Fitting a minibinder to an ABM domain-containing protein

How do you cover a greasy patch of protein while satisfying the charged and polar groups around it? That is the problem posed by this site on a bacterial ABM domain-containing protein, where helices and strands bring methionine, leucine and phenylalanine side chains close to acidic ones. Burying nonpolar surface is generally favourable, but a polar group that loses its water needs a new partner.

The target sequence is: MIVVYAKSIVPEKNIDKYLEIAKKLAEETRKEKGNIFYEMVQDKNNRSVLAFIEKWENMEVLDKHMKTPHFTTFVPQLNELREGESELVIHEVLF

The starting minibinder, 87 residues long, is: MPTIAELLNRLAAALRAEDEEAIAREQRAIARLYRREGLSDEDARDQIIEFKLAYQMMGGDPRFMERYIRKLERHFRRLVRRARRAQ

Computed backbone of the complex, before any changes:
């Protein structure tokens, strides 16, 4: 069982479009076998700080996720809307 | 001493920059870390999956990644098997 945290800095002018695309990605991702949850969160003190918080059954399911049409279609679009590089941390669930 | 996460990030950056010397350098560093730590096949597989995700989150070209990832997967699996036998 793993938790993924993927944080991005999104310029104010791009936030609405970023969320629109992220919502489409999330809707398809939640249909995937082995996805437990898939959420977009925003820092309450900084609107530009947006993150995906995800829970997956295992790393193999996460590998399959990266091959889906919705991943390959939408992730490049999200990358173009953010500033700099995303912060990615994968966690093992211990309890 | 660099962690595997730091080395994977350096490799992803080198691949995105198409810097062949940096790619080779980071691959050797990862191979040395695997030999030292005695990592399992599962650990190597999981680290490759993490690398694929990190690279694509950096805006890396999936086709360029695929060319190098297949070589890296074979290399890592071989090193893990050799390290496991030595344990």
């Amino acid at each position: 069982m793993i938790v993924v945290y993927a944080k991005s800095i999104v310029p104010e002018k791009n936030i609405d479009k970023y969320l629109e695309i992220a919502k489409k990605l999330a809707e398809e991702t939640r249909k995937e076998k082995g996805n437990i949850f898939y959420e977009m969160v925003q820092d309450k003190n900084n609107r530009s700080v947006l993150a995906f918080i995800e829970k997956w059954e295992n790393m193999e399911v996460l590998d399959k996720h990266m091959k889906t049409p919705h991943f390959t279609t939408f992730v490049p679009q999200l990358n173009e809307l953010r500033e700099g590089e995303s912060e990615l941390v994968i966690h093992e669930v211990l309890f | 001493m660099p962690t595997i996460a730091e080395l994977l990030n350096r490799l992803a950056a080198a691949l995105r920059a198409e810097d062949e010397e940096a790619i080779a350098r980071e691959q050797r560093a990862i191979a040395r870390l695997y030999r030292r730590e005695g990592l399992s096949d599962e650990d190597a597989r999981d680290q490759i999956i993490e690398f694929k995700l990190a690279y694509q989150m950096m805006g890396g070209d999936p086709r360029f990644m695929e060319r190098y990832i297949r070589k890296l997967e074979r290399h890592f699996r071989r090193l893990v098997r050799r390290a496991r036998r030595a344990q």

Every structure and binding outcome here comes from computation rather than experiment.

At the start, the binder's third helix supplies most of the interface. Its Leu53 lies against the target's Leu62, Met66, Phe71 and Leu88, while its Lys52 forms a salt bridge with the target's Asp63. Each variant is made from, and compared with, the best design so far, called the template.

Is changing the binder's tyrosine 55 to phenylalanine likely to hurt the interaction? No, it is predicted to help greatly, and this variant becomes the template. Neither ring at this third-helix position keeps contact with the target, so removing the hydroxyl may act indirectly, by changing how the helices settle. Binder Arg45 now meets target Glu60, and in the binder's fourth helix Arg67 pairs with target Glu85 and Lys71 hydrogen-bonds to the backbone of target Leu88. The binder's Arg16 and Met58 let go of Glu85.

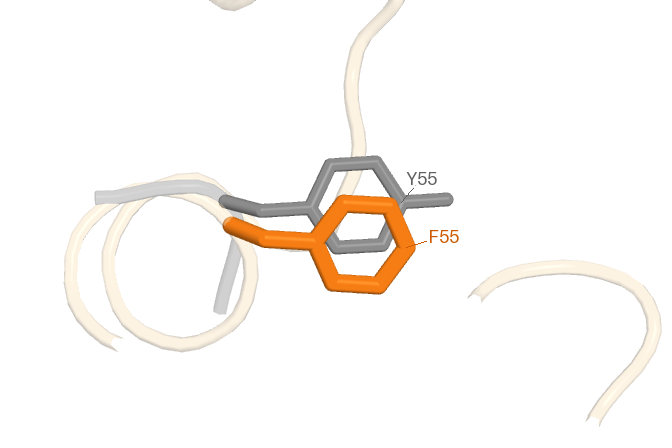
Tyrosine 55 to phenylalanine is shown with the old side chain gray and the new one orange, and with no target residue (blue in other close-ups) near enough to draw. The close-ups each come from a single predicted structure, whose polar contacts are dashed; the text goes by what most predictions agree on, which may be fewer bonds.

Does changing isoleucine 49 to tryptophan, glutamate 50 to tyrosine and arginine 67 to lysine favour binding or disfavour it? The prediction strongly disfavours it. In the template, Ile49 rests on target Met59 and Asp63, Glu50 on target Ile90, and Arg67 on target Glu85. The variant cannot be placed reliably, so crowding by the neighbouring new rings is only a guess.

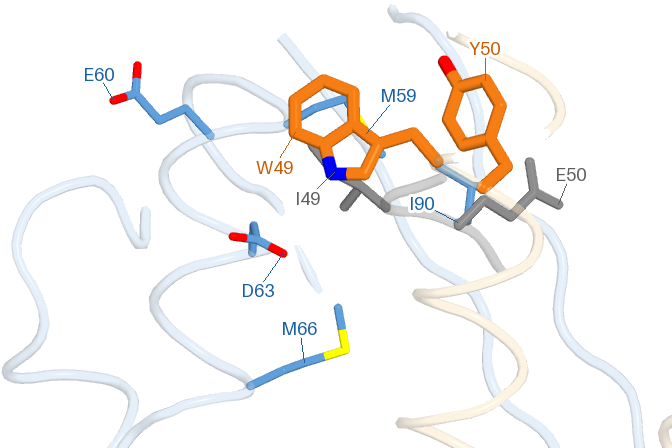
Isoleucine 49 to tryptophan and glutamate 50 to tyrosine appear beside target Met59, Asp63 and Ile90.

Put plainly, does changing glutamate 6 to arginine, leucine 53 to phenylalanine and phenylalanine 64 to leucine help or harm? It harms predicted binding considerably. Binder position 6, in the first helix, has no lasting contact either way, and Phe53 keeps leucine's partners while adding target Val4. In the fourth helix, however, Leu64 loses the ring's contacts with target Gly84 and Glu85, and the binder's Arg67 salt bridge and Lys71 hydrogen bond disappear. A loosened fourth helix is a plausible cause, though this variant isolates no substitution.

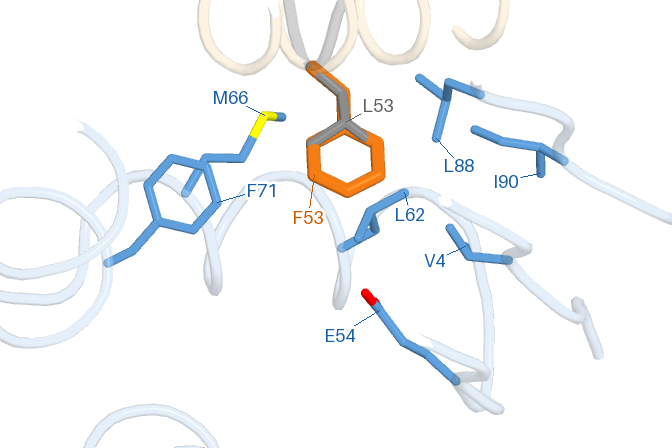
Leucine 53 to phenylalanine is shown among target Val4, Leu62, Met66, Phe71 and Leu88.

Would a variant changing glutamate 50 to phenylalanine, glutamine 56 to serine and methionine 57 to tryptophan bind better or worse than the template? Much worse, by prediction. Binder positions 50 and 56 keep their partners, and Trp57 adds packing against target Ala6, Phe52, Val75 and Arg82, but binder Lys71 loses its hydrogen bond. Perhaps the bulky indole shifts the binder; a longer list of contacts need not mean a better fit.

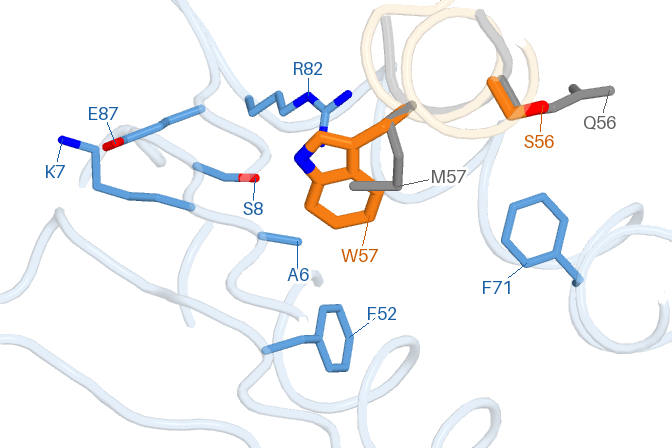
Methionine 57 to tryptophan and glutamine 56 to serine appear with target Ala6, Phe52, Phe71 and Arg82.

Is the interaction likely to suffer from changing isoleucine 49 to histidine, methionine 58 to threonine and glycine 59 to histidine? Yes, it is expected to suffer badly. The template's Ile49 packs against target Met59 and Asp63, while its Met58 and loop residue Gly59 only graze target Asn79 and Arg82. No dependable complex emerges for the variant. Lost nonpolar packing or a less flexible loop could be responsible.

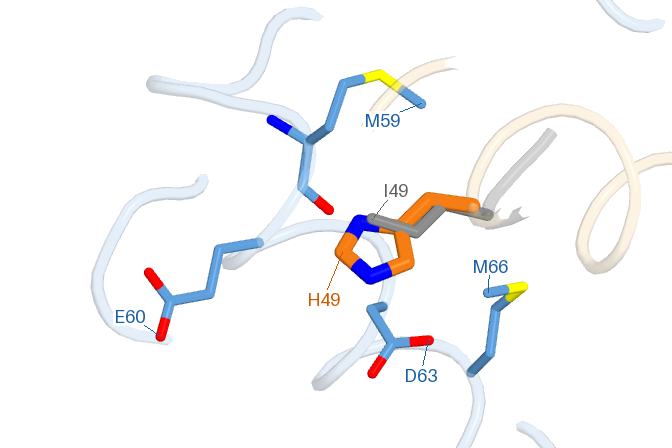
Isoleucine 49 to histidine is shown near target Met59, Glu60, Asp63 and Met66.

Is binding favoured or disfavoured by changing alanine 12 to valine, leucine 53 to phenylalanine and glutamine 56 to lysine? It is predicted to be favoured, and all three substitutions enter the template. Binder position 12 makes no stable contact before or after. Phe53 again reaches target Val4, while Lys56 adds target Met66, keeping the packing on target Phe71 and the backbone hydrogen bond to target Asn79.

Nearby, binder Met57 gives up its backbone bond to target Arg82 and settles on target Phe71 and Val75, and binder Phe64 reaches target Leu88. Fuller coverage of the nonpolar patch probably explains the gain, but the credit cannot be divided from this variant alone.

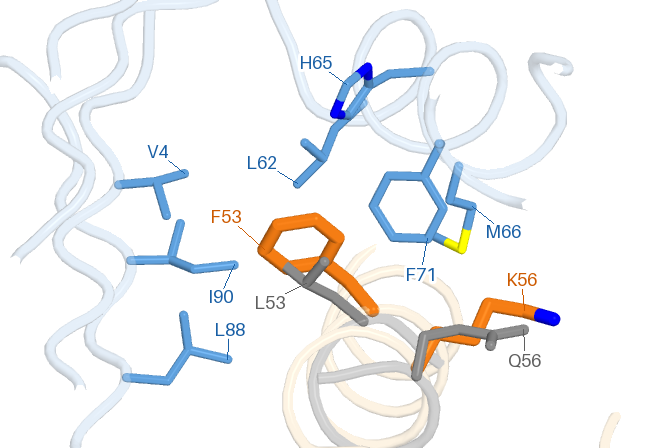
Leucine 53 to phenylalanine and glutamine 56 to lysine appear with target Val4, Met66, Phe71 and Leu88.

Does it help or harm to change glutamate 50 to glycine, glycine 59 to tyrosine and phenylalanine 64 to glutamine? It harms modelled binding. Gly50 scarcely reaches target Ile90, on which the glutamate rested, while Tyr59 gains packing on target Pro76 and Asn79. Gln64 replaces packing on target Ser86 and Leu88 with hydrogen bonds to Ser86. Such bonds compete with water and may not repay the lost burial.

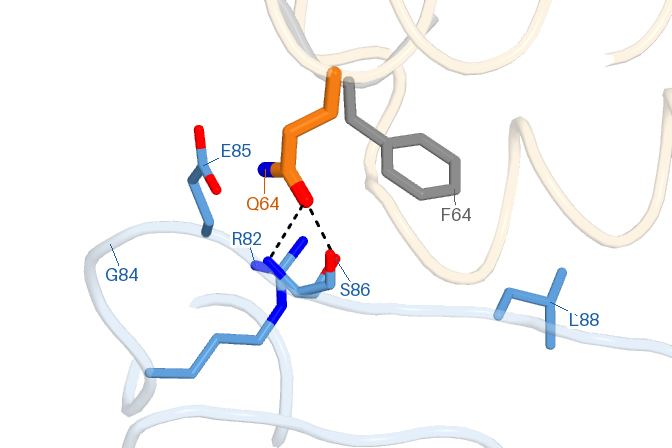
Phenylalanine 64 to glutamine is shown beside target Glu85, Ser86 and Leu88.

Would changing aspartate 46 to isoleucine, lysine 56 to tryptophan and methionine 58 to histidine give better or worse binding? Far worse, according to the computation. Binder position 46 still touches target Met59, Trp56 keeps lysine's partners, and His58 trades a backbone bond to target Arg82 for a hydrogen bond to the backbone of target Ser86. Binder Met57 leaves target Val75, and binder Phe64 slips from target Leu88 toward Glu85, suggesting that the cost lies in disturbed packing nearby.

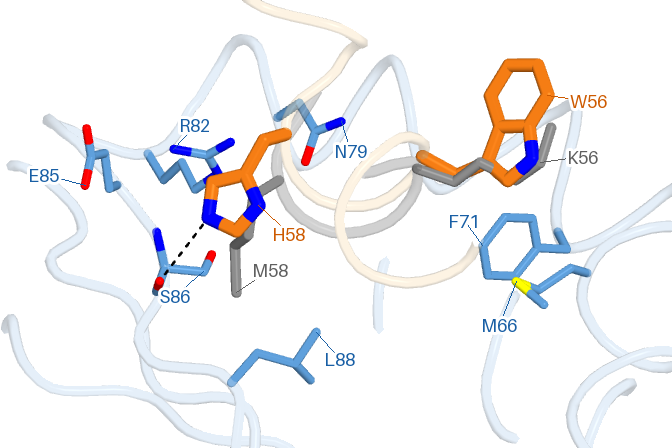
Methionine 58 to histidine and lysine 56 to tryptophan appear with target Met66, Phe71, Glu85 and Ser86.

Is changing arginine 67 to lysine likely to hurt? No, the predicted interaction stays about the same, and the template is kept. Lysine loses arginine's packing against target Glu85 but preserves the salt bridge, so that packing seems to add little.

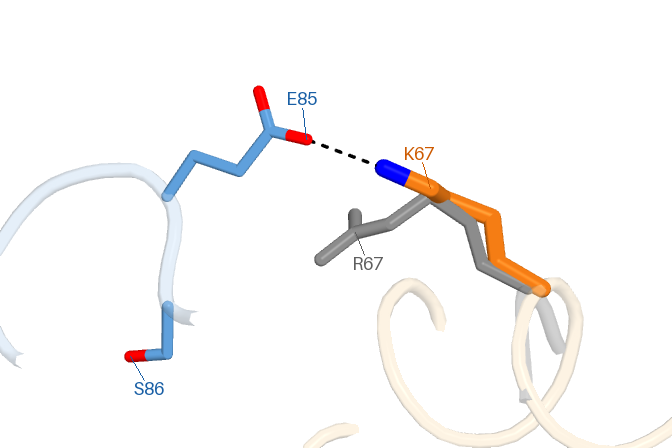
Arginine 67 to lysine is shown with target Glu85 and Ser86.

Does changing the binder's lysine 71 to arginine favour binding or disfavour it? Neither, the prediction suggests, so lysine stays. Both side chains can donate a hydrogen bond to the backbone of target Leu88, and both do. Binder Met57 and Met58 also gain contact with that leucine, without evident benefit.

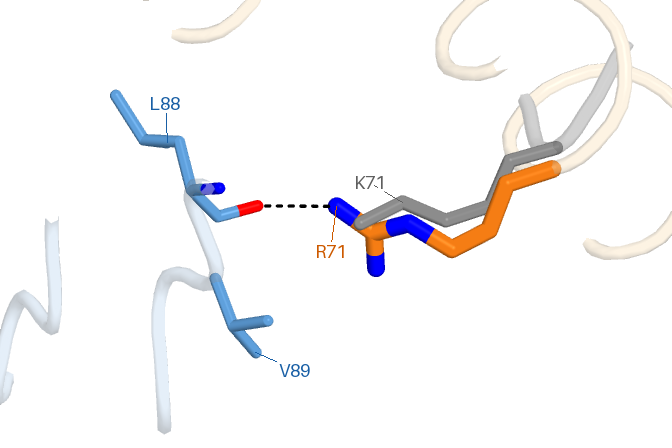
Lysine 71 to arginine is shown with target Leu88 and Val89.

In plain terms, does changing isoleucine 49 to leucine, phenylalanine 53 to arginine and lysine 56 to threonine help or harm? It does great harm to predicted binding. The template's residues here cover a surface including target Met59, Leu62, Met66 and Phe71, and the variant finds no convincing position on it. Placing arginine's charge in such greasy surroundings is a likely problem, although the other substitutions may contribute.

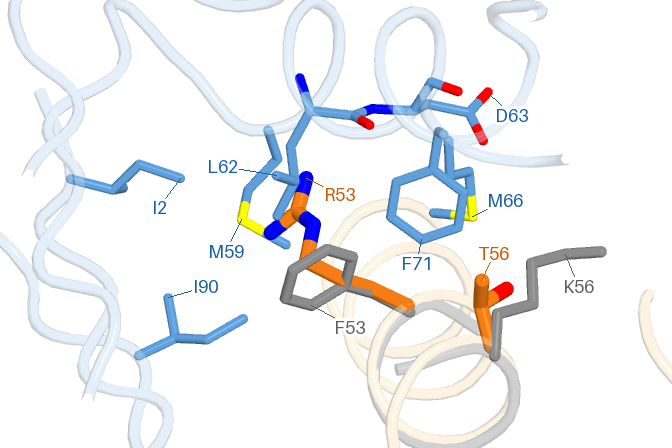
Phenylalanine 53 to arginine and lysine 56 to threonine are laid onto the template's pose, near target Leu62, Met66 and Phe71.

Would the phenylalanine 64 to leucine variant bind better or worse than the template? It is expected to bind much worse. Leu64 touches target Glu85 instead of Ser86 and Leu88, while binder Met58 loses target Ser86 and binder Tyr68 loses target Leu88. This lone substitution suggests that hydrophobicity is insufficient here, and that the broad ring helps seat its neighbours. It may also explain why the earlier variant combining Leu64 with Phe53 fares poorly.

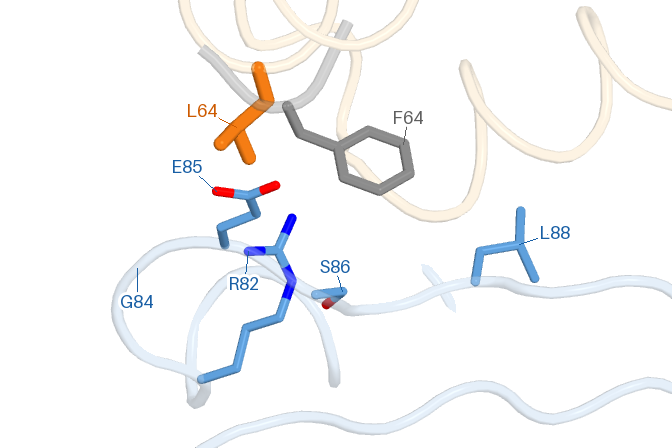
Phenylalanine 64 to leucine is shown beside target Glu85, Ser86 and Leu88.

Should we expect changing arginine 67 to tyrosine to hurt the interaction? No, computed binding is about level, and arginine is retained. Tyrosine gives up the salt bridge with target Glu85 but packs against and hydrogen-bonds to target Glu87, which also pairs with binder Lys71. These gains may offset both the lost bridge and binder Phe64's lost contact with target Leu88.

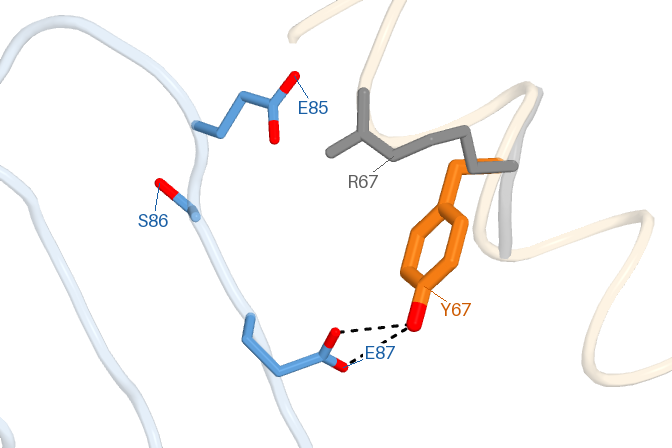
Arginine 67 to tyrosine appears with target Glu85, Ser86 and Glu87.

Does changing isoleucine 49 to valine, lysine 52 to asparagine and arginine 67 to lysine favour or disfavour binding? Neither, it seems from the prediction, and the template stands. Val49 keeps isoleucine's partners and Lys67 still pairs with target Glu85. Asn52 stays against target Met66 but loses the salt bridge to target Asp63, which therefore looks dispensable in this combination.

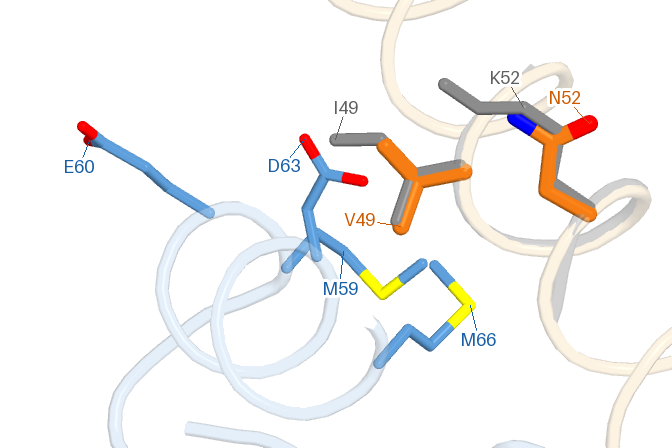
Isoleucine 49 to valine and lysine 52 to asparagine appear with target Met59, Asp63 and Met66.

Does changing phenylalanine 53 to leucine help or harm? It harms predicted binding. Leucine retains target Leu62, Met66, Phe71 and Leu88 but falls short of target Val4. Binder Met57 also loses its backbone bond to target Asn79, and binder Phe64 comes off target Leu88. This reversal isolates the benefit of Phe53, which probably fills the nonpolar pocket more completely.

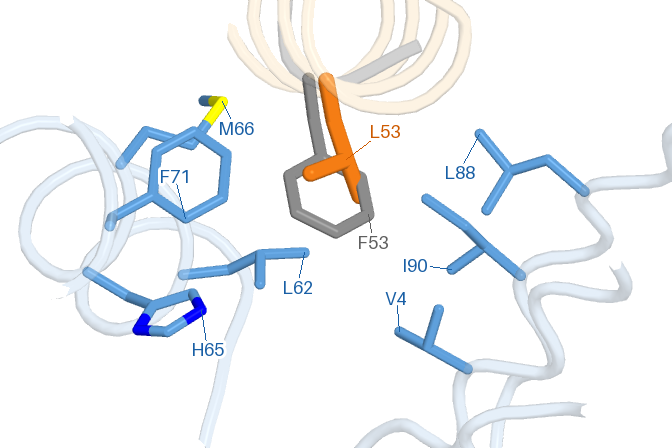
Phenylalanine 53 to leucine is shown among target Val4, Leu62, Met66, Phe71 and Leu88.

Would a variant changing phenylalanine 53 to leucine, lysine 56 to tryptophan and tyrosine 68 to glutamate bind better or worse? Worse than the template, as modelled. Leu53 again misses target Val4, Trp56 lacks lysine's contact with target Met66, and Glu68 abandons target Leu88. Since Leu53 alone is already a setback, the cost of the other substitutions remains uncertain.

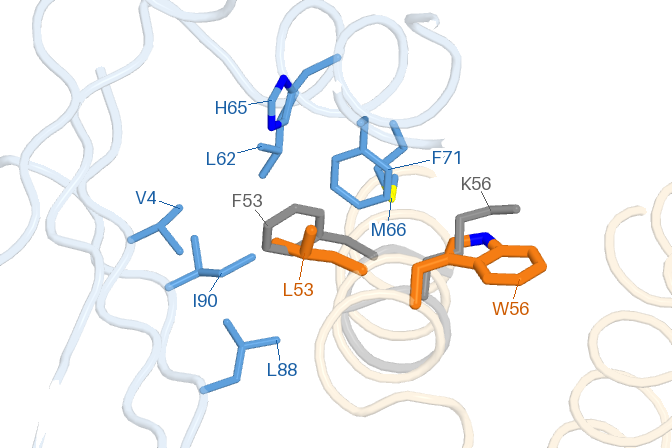
Phenylalanine 53 to leucine and lysine 56 to tryptophan appear with target Val4, Met66 and Phe71.

Is changing phenylalanine 53 to asparagine, methionine 58 to tyrosine and lysine 71 to phenylalanine likely to hurt? Yes, the predicted loss is large. With no trustworthy complex, we can reason only from the template. Asn53 would put a small polar group in the greasy pocket, Tyr58 would add bulk near target Ser86, and the ring at binder position 71 could not make lysine's hydrogen bond to target Leu88.

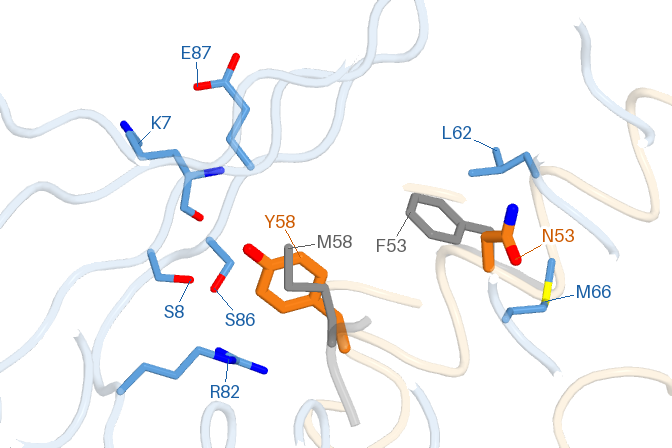
Phenylalanine 53 to asparagine and methionine 58 to tyrosine are laid onto the template's pose, near target Leu62, Met66, Arg82 and Ser86.

The best design overall combines tyrosine 55 to phenylalanine with alanine 12 to valine, leucine 53 to phenylalanine and glutamine 56 to lysine. It is predicted to bind far better than the start, through a confidently modelled interface.

Its sequence is: MPTIAELLNRLVAALRAEDEEAIAREQRAIARLYRREGLSDEDARDQIIEFKFAFKMMGGDPRFMERYIRKLERHFRRLVRRARRAQ

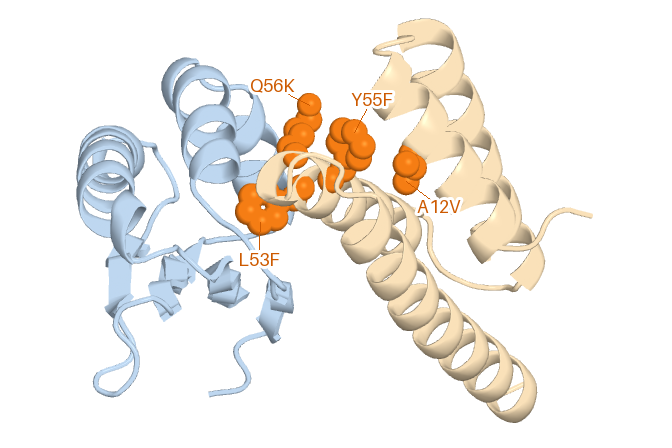
The whole final complex shows the target in pale blue and the binder in pale orange, with side chains that differ from the start as orange spheres.

What, then, does this target want from a binder? The predictions favour phenylalanine at binder position 53, reaching target Val4 among Leu62, Met66, Phe71 and Leu88, and at binder position 64, against target Ser86 and Leu88. They also prefer phenylalanine to tyrosine at binder position 55, apparently for an indirect reason.

Around these rings, the favoured design uses the long side chains of Lys56, Met57 and Met58 for packing, and their backbone for hydrogen bonds to target Asn79 and Arg82. The binder's rim looks more forgiving: position 67 accepts arginine, lysine or tyrosine, position 71 accepts lysine or arginine as a hydrogen-bond donor, and Val49 with Asn52 is tolerated.

The predictions argue most directly against leucine at binder positions 53 and 64. Less certainly, because the evidence comes from combined substitutions, they discourage polar or charged side chains at 53, glutamine at 64, and extra aromatic bulk at 49, 50 and 56 through 59.